Biochemist: The target is a CBS domain-containing protein from Bacillales: MAKTLKDIMSTDIVTVTLEEHIYGIALKMKEHDTGFIPVVEGRKLIGVVTDRDLVVRGYAEKHSGSTSVTEVMTKDIQTVTPDTTVDEAAKLMAKDQIRRLPVVENGELVGVVAIGDLAVRSSYEDEAGQALSEISENHATQNL

The starting minibinder is: SEEEFEARLEAYARRAAESSEGRRAAPHFIIEQAQREGEPRGFDEYTRRFGDAYNRELARRRQ

Co-folded model of the target and the binder:
Amino acid sequence: MAKTLKDIMSTDIVTVTLEEHIYGIALKMKEHDTGFIPVVEGRKLIGVVTDRDLVVRGYAEKHSGSTSVTEVMTKDIQTVTPDTTVDEAAKLMAKDQIRRLPVVENGELVGVVAIGDLAVRSSYEDEAGQALSEISENHATQNL
Amino acid sequence: SEEEFEARLEAYARRAAESSEGRRAAPHFIIEQAQREGEPRGFDEYTRRFGDAYNRELARRRQ
């Protein structure tokens, strides 16, 4: 039976709500050593904020630390489900050069998968894993 | 010294313009500096200065 994201996804997810601001997001990224923070209301995924979003939409536009998360977040985000296979997720991430994917079930955030999580599993078993490992090493936040 | 700080800030802004790893490092640098100078006023100052340096680097790369 093919492995699915349910078995490898992270379920201890650092999130923020729409009441959050740039300062709090930056602090969470530092404290949790993450560059990817989902924005949720209850358990519903609303968007994501990446370290790229903070630089490009926050700092470069000189927003204050009290600027709402809504000014920097990305709302049109690619997601997957817990039943998505590792191979399917790896192909999606490689194709679109995505390093992290929220795992969503019935509109609710249930996990996050990083490309490095897939690369470690794949590199043991085939040539596709080799390619993902190289992408992960060049662009991965998990290597930090 | 102020000169040493400016050199570090320029280096971090340049790294952020060059790579996702550099962009990942920016919150770490900014929060660390803000915590030394007092929050949240320090945070706003350092994000403004970082943003200016980042924008200068982007302009330089276009030439």
């Amino acid at each position: 039976m093919a492995k699915t994201l349910k078995d490898i996804m992270s379920t201890d997810i650092v999130t923020v709500t729409l009441e959050e601001h740039i300062y709090g997001i930056a602090l969470k990224m530092k404290e949790h050593d993450t560059g990817f923070i989902p924005v949720v209301e209850g358990r519903k995924l609303i968007g994501v904020v990446t370290d790229r979003d903070l630089v490009v939409r926050g700092y470069a536009e000189k927003h204050s630390g009290s600027t709402s998360v809504t000014e920097v977040m990305t709302k049109d985000i690619q997601t997957v489900t817990p039943d998505t296979t590792v191979d399917e997720a790896a192909k999606l991430m490689a194709k679109d050069q995505i390093r992290r994917l929220p795992v969503v079930e019935n509109g609710e955030l249930v996990g996050v998968v990083a490309i490095g999580d897939l690369a470690v599993r794949s590199s043991y078993e085939d040539e596709a894993g080799q390619a993902l490992s190289e992408i992960s090493e060049n662009h991965a936040t998990q290597n930090l | 010294s102020e000169e040493e700080f400016e050199a570090r800030l320029e280096a971090y802004a340049r790294r952020a313009a060059e790579s996702s790893e550099g962009r990942r490092a920016a919150p770490h640098f900014i929060i660390e500096q803000a915590q030394r100078e007092g929050e949240p006023r320090g945070f706003d100052e350092y994000t403004r200065r970082f943003g200016d340096a980042y924008n200068r680097e982007l302009a330089r790369r276009r030439q």

Structural biologist: The structures and changes in binding are all predictions, not measurements.

Biochemist: The first step mutates the binder's Ile30, which rests against target Tyr59 from helix 2. Does Ile30→Tyr improve binding, or is it a liability?

Structural biologist: It's a large predicted liability, leaving no reliable bound pose. The bigger ring may not fit beside Tyr59. The starting design remains the baseline, our best so far.

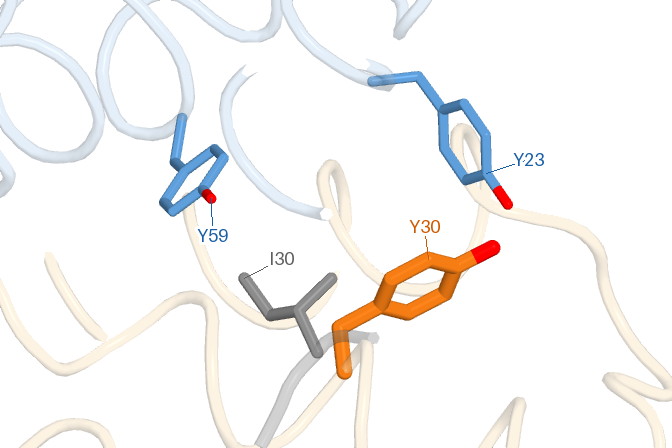
Ile30→Tyr overlaid on the earlier pose, with the old side chain gray, the new one orange, and target Tyr23 and Tyr59 blue. Dashes in these pictures mark polar contacts in a single prediction; some don't hold up in repeat predictions, and the text doesn't count them.

Biochemist: Gly51, in binder helix 3, grazes target Tyr59 and Ala60. Does Gly51→Leu strengthen the binder's hold?

Structural biologist: No, predicted binding gets far weaker, and the binder's placement becomes uncertain. Glycine has no side chain, so there may be no room for leucine.

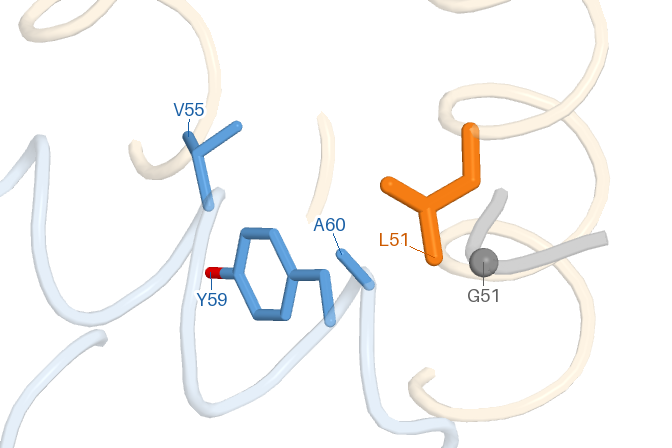
Gly51→Leu beside target Val55, Tyr59 and Ala60.

Biochemist: Glu32, in binder helix 2, just brushes target Lys30. Does Glu32→Gln favour binding or disfavour it?

Structural biologist: Neither, in the prediction, so the baseline stands. Gln32 lies against Lys30 and binder Gln35 gains a hydrogen bond to it, but binder His28 loses target Asp33. Such shifts may cancel out.

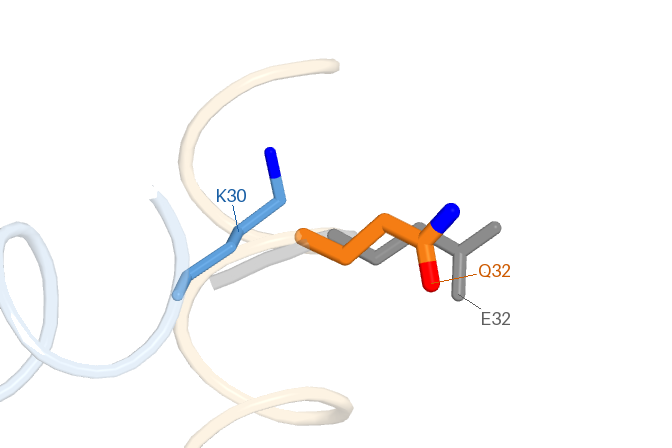
Glu32→Gln beside target Lys30.

Biochemist: Glu21, on the same helix, makes no lasting target contact. Should Glu21→Met go into the affinity-maturation round?

Structural biologist: No; it seems to undermine predicted binding severely. No convincing pose emerges, and the contacts don't explain why.

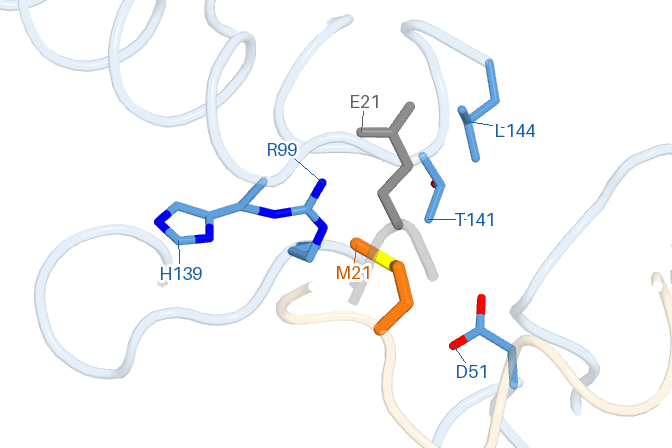
Glu21→Met overlaid on the earlier pose, with target Asp51, Arg99, His139, Thr141 and Leu144.

Biochemist: Ile31, in binder helix 2, nestles among target Tyr23, Ala26, Leu27 and Lys30. Is Ile31→Gly an improvement or a liability?

Structural biologist: A large liability in the model, with no dependable pose. Glycine probably empties a hydrophobic contact and may loosen the helix too.

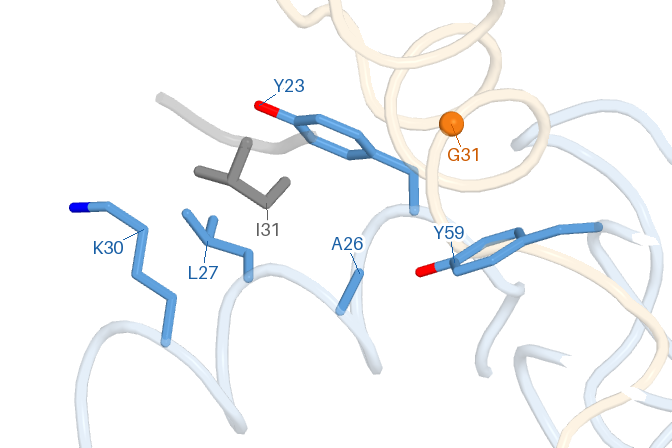
Ile31→Gly overlaid on the earlier pose, with target Tyr23, Ala26, Leu27 and Lys30.

Biochemist: Glu39, in a binder loop, touches and hydrogen-bonds to target Tyr23. Does Glu39→Phe strengthen the hold?

Structural biologist: No, computed binding gets much weaker, and the pose is unclear. Phenylalanine cannot form that bond, and its greasy ring may suit the loop poorly.

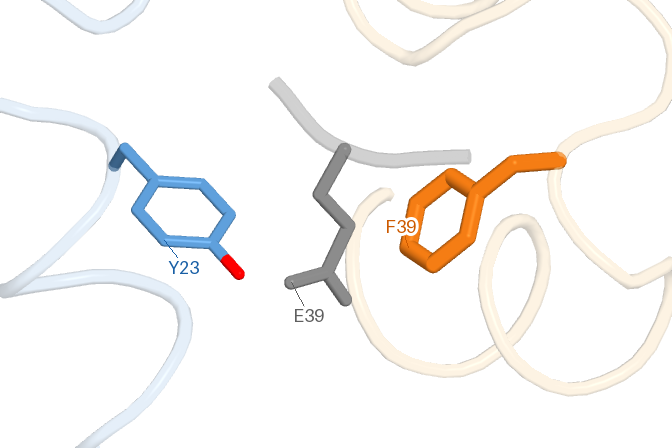
Glu39→Phe overlaid on the earlier pose, with target Tyr23.

Biochemist: Pro27, in binder helix 2, sits against target Ala26 and Met29. Does Pro27→Val favour binding or disfavour it?

Structural biologist: It strongly favours predicted binding and joins the baseline. Valine keeps those contacts and reaches target Leu54, probably filling the hydrophobic patch better, while restoring a backbone NH to the helix. Elsewhere, binder Glu32 and Gln35 engage target Lys30, and binder Phe43 meets target Tyr59. The gain comes despite binder His28 losing its hydrogen bond to target Asp33 and binder Glu39 leaving target Tyr23.

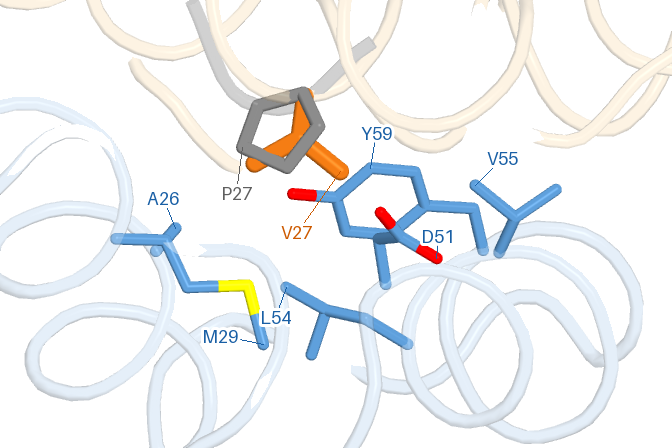
Pro27→Val among target Ala26, Met29, Asp51 and Leu54.

Biochemist: Asp44, in binder helix 3, touches target Ser64 and hydrogen-bonds to the backbone of target Gly65. Should Asp44→Asn go into affinity maturation?

Structural biologist: Optional; modelled binding seems unaffected. Asparagine makes the same contacts, suggesting the charge is dispensable. The baseline keeps Asp44.

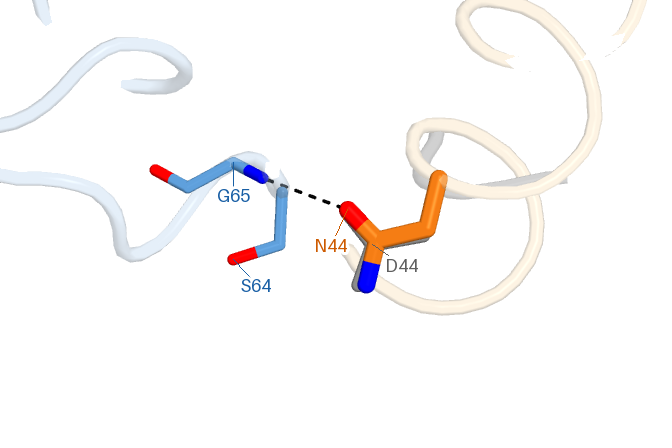
Asp44→Asn beside target Ser64 and Gly65.

Biochemist: Back to binder Ile30, against target Tyr59. Does Ile30→Phe improve binding, or is it a liability?

Structural biologist: It's predicted to be a large liability. Phenylalanine hardly reaches Tyr59. Since tyrosine also fares badly, the trouble is probably the ring's shape rather than the hydroxyl.

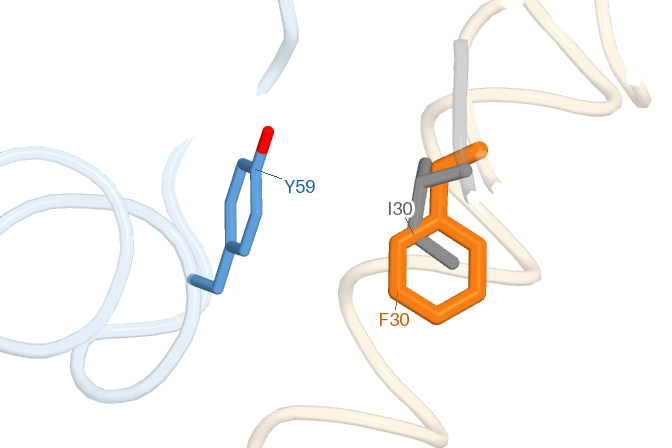
Ile30→Phe beside target Tyr59.

Biochemist: His28, in binder helix 2, now leans only on target Lys30. Does His28→Arg strengthen the hold?

Structural biologist: Yes, it strengthens predicted binding and is carried forward. Arginine keeps that contact, hydrogen-bonds to the Lys30 backbone and forms a salt bridge with target Asp33. Its reach and positive charge likely suit these oxygens.

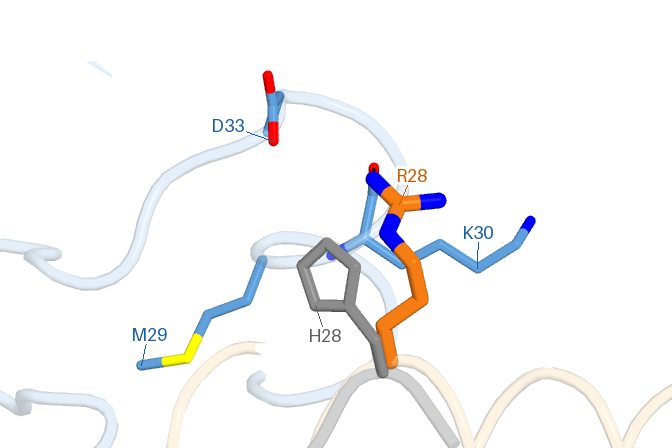
His28→Arg beside target Met29, Lys30 and Asp33.

Biochemist: Binder Ile31 still touches target Tyr23, Ala26, Leu27 and Lys30. Does Ile31→Val favour binding or disfavour it?

Structural biologist: Disfavours it, by the prediction, so isoleucine stays. Valine is one carbon smaller and loses Tyr23, which may account for the drop.

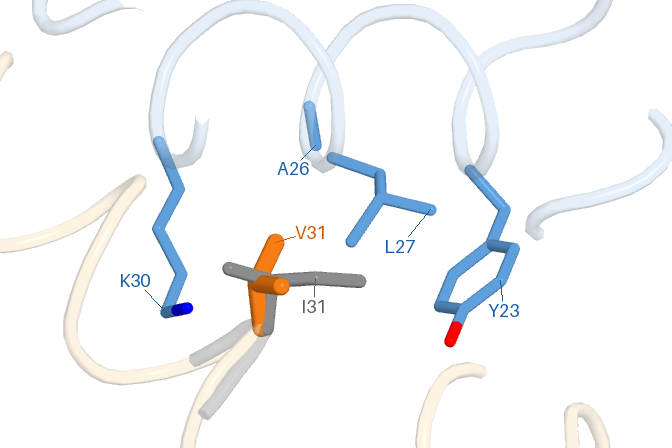
Ile31→Val among target Tyr23, Ala26, Leu27 and Lys30.

Biochemist: Arg48, in binder helix 3, has no regular partner on the target. Does Arg48→Glu belong in the maturation round?

Structural biologist: It's optional; expected binding is about the same, and Arg48 stays. Glutamate touches target Lys62, but no salt bridge appears despite the opposite charges.

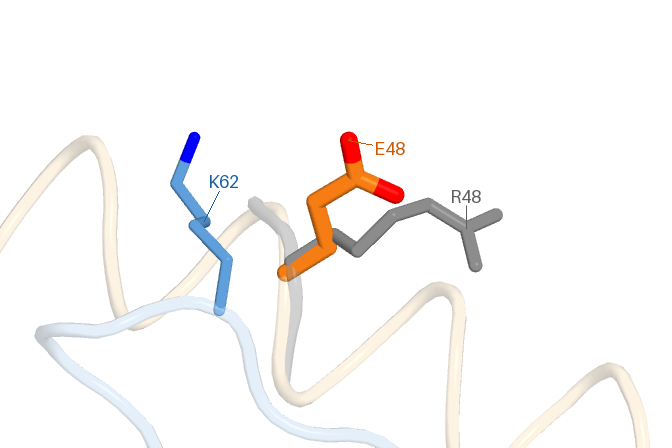
Arg48→Glu beside target Lys62.

Biochemist: Arg23, in binder helix 2, lies against target Val55 and the likewise positive Arg52. Does Arg23→Pro tighten the hold?

Structural biologist: Yes, modelled binding is stronger, and this mutation enters the baseline. Proline sits against target Asp51 and Arg52, plausibly keeping close contact while removing the charge repulsion.

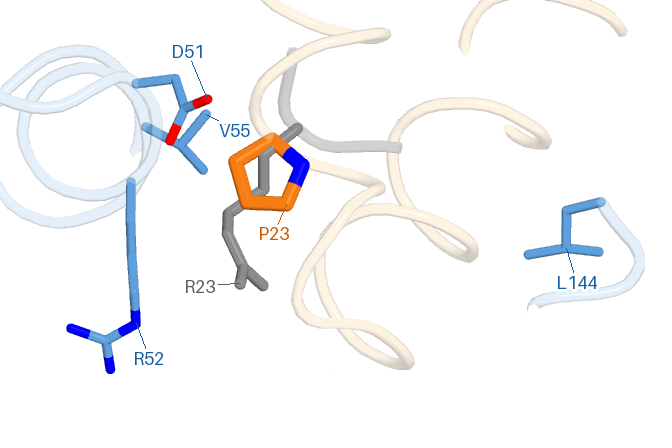
Arg23→Pro beside target Asp51, Arg52 and Val55.

Biochemist: Glu37, in binder helix 2, has no persistent target contact. Is Glu37→Gln an improvement or a liability?

Structural biologist: Neither; it's computed to be neutral and isn't kept. Glutamine finds no partner either, so the charge probably matters little here.

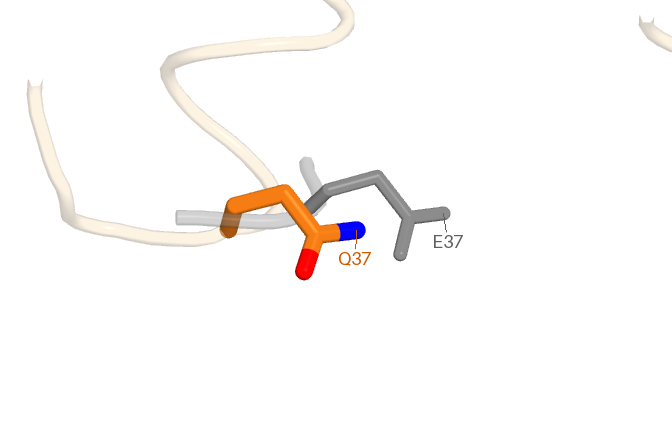
Glu37→Gln, with no target residue near enough to draw.

Biochemist: In the present baseline, Ile31 again meets target Tyr23, Ala26, Leu27 and Lys30. Does Ile31→Val strengthen the hold here?

Structural biologist: No, predicted binding stays roughly where it was, and Ile31 remains. Valine again loses Tyr23, and binder Gln35 stops resting on Lys30. Only Arg23→Pro separates this from the earlier step where valine hurts, and the contacts don't explain the difference.

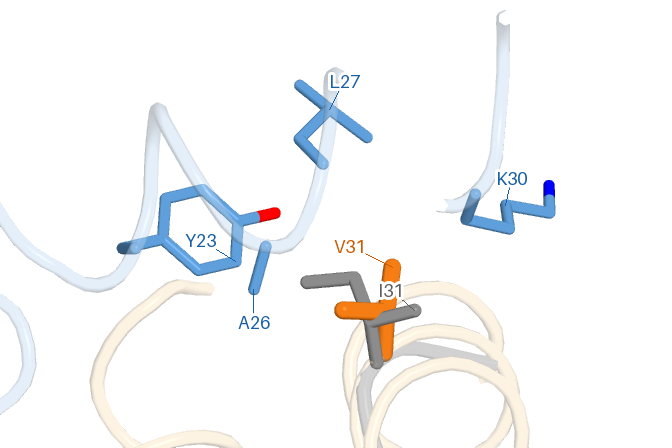
Ile31→Val with target Tyr23, Ala26, Leu27 and Lys30.

Biochemist: Glu2, in binder helix 1, lies outside the interface. Does Glu2→Asp favour binding or disfavour it?

Structural biologist: Neither, the model suggests, so Glu2 stays. Aspartate keeps the charge and is also out of the target's reach.

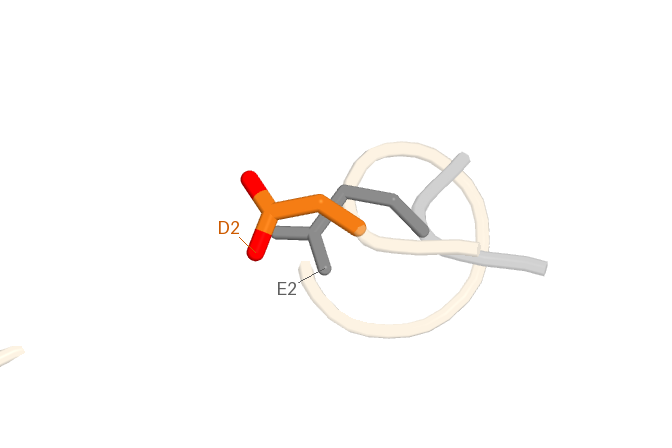
Glu2→Asp, with no target residue near enough to draw.

Biochemist: Thr47, in binder helix 3, touches target Tyr59. Should Thr47→Ser go into affinity maturation?

Structural biologist: Optional; predicted binding seems unchanged. Serine still touches Tyr59, so threonine's methyl group apparently adds little. The baseline retains Thr47.

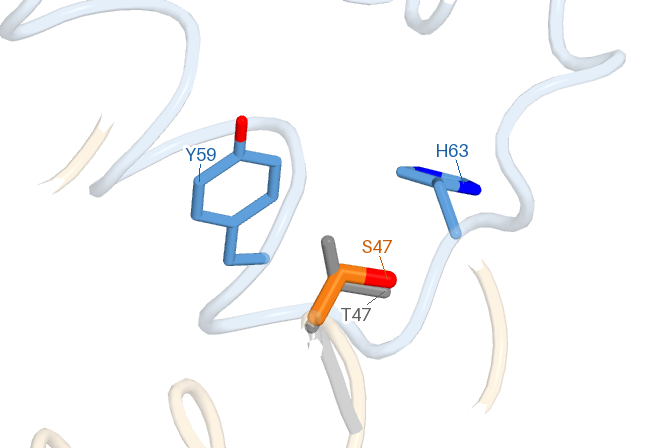
Thr47→Ser beside target Tyr59 and His63.

Biochemist: Binder Val27 now contacts target Ala26, Met29, Asp51 and Leu54. Does Val27→Ala improve binding, or is it a liability?

Structural biologist: It's a large predicted liability, so valine stays. Alanine keeps only Asp51. Binder Pro23 shifts from Asp51 to target Val55, and binder Arg24 loses its salt bridge and hydrogen bond to target Asp33. Underfilling this patch seems to unsettle the neighbours too.

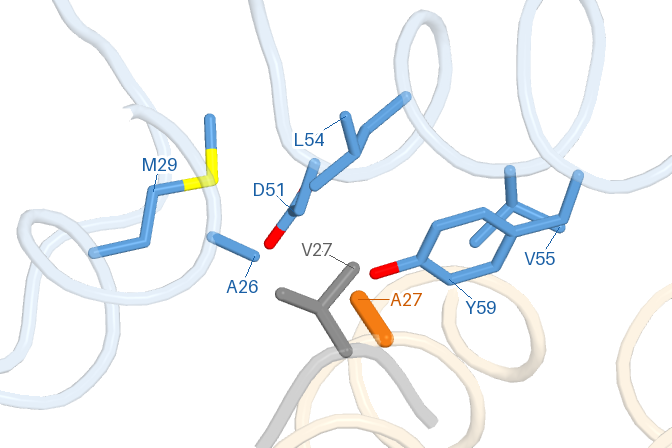
Val27→Ala among target Ala26, Met29, Asp51 and Leu54.

Biochemist: Which design comes out best overall?

Structural biologist: The one carrying Arg23→Pro, Pro27→Val and His28→Arg, predicted to bind far better than the start: SEEEFEARLEAYARRAAESSEGPRAAVRFIIEQAQREGEPRGFDEYTRRFGDAYNRELARRRQ

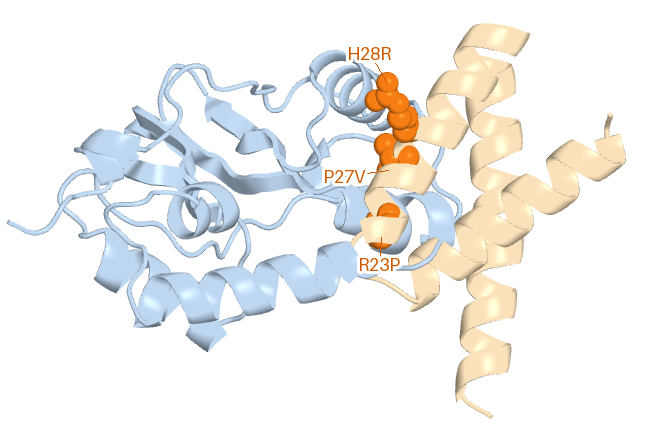
The final complex, with the target pale blue, the binder pale orange and the side chains that differ from the start as orange spheres.

Biochemist: So what does this target want from a binder?

Structural biologist: The predictions favour closely fitted aliphatic side chains on binder helix 2. Val27 covers target Ala26, Met29 and Leu54, Ile30 is preferred to aromatic rings near target Tyr59, and Ile31 spans target Tyr23 to Lys30. Valine at binder position 31 is tolerated in only one of two backgrounds.

Around that core, they favour an uncharged proline at binder position 23, facing target Arg52, and arginine at 28, bonding to the backbone of target Lys30. In the final model, the salt bridge to target Asp33 comes from binder Arg24 alone.

From binder helix 3, Phe43, Phe50 and Tyr54 add hydrophobic cover, Asp52 pairs with target Lys62, and Asn55 bonds to the backbone of target Ala60, though no step tests these. Similar small polar residues appear interchangeable at binder positions 44 and 47.

The predictions argue against aromatics at binder position 30, alanine at 27, glycine at 31, leucine's bulk at 51, and the hydrophobic replacements tried for Glu21 and Glu39. Glu21 suggests that even a residue without a lasting target contact can be costly to change.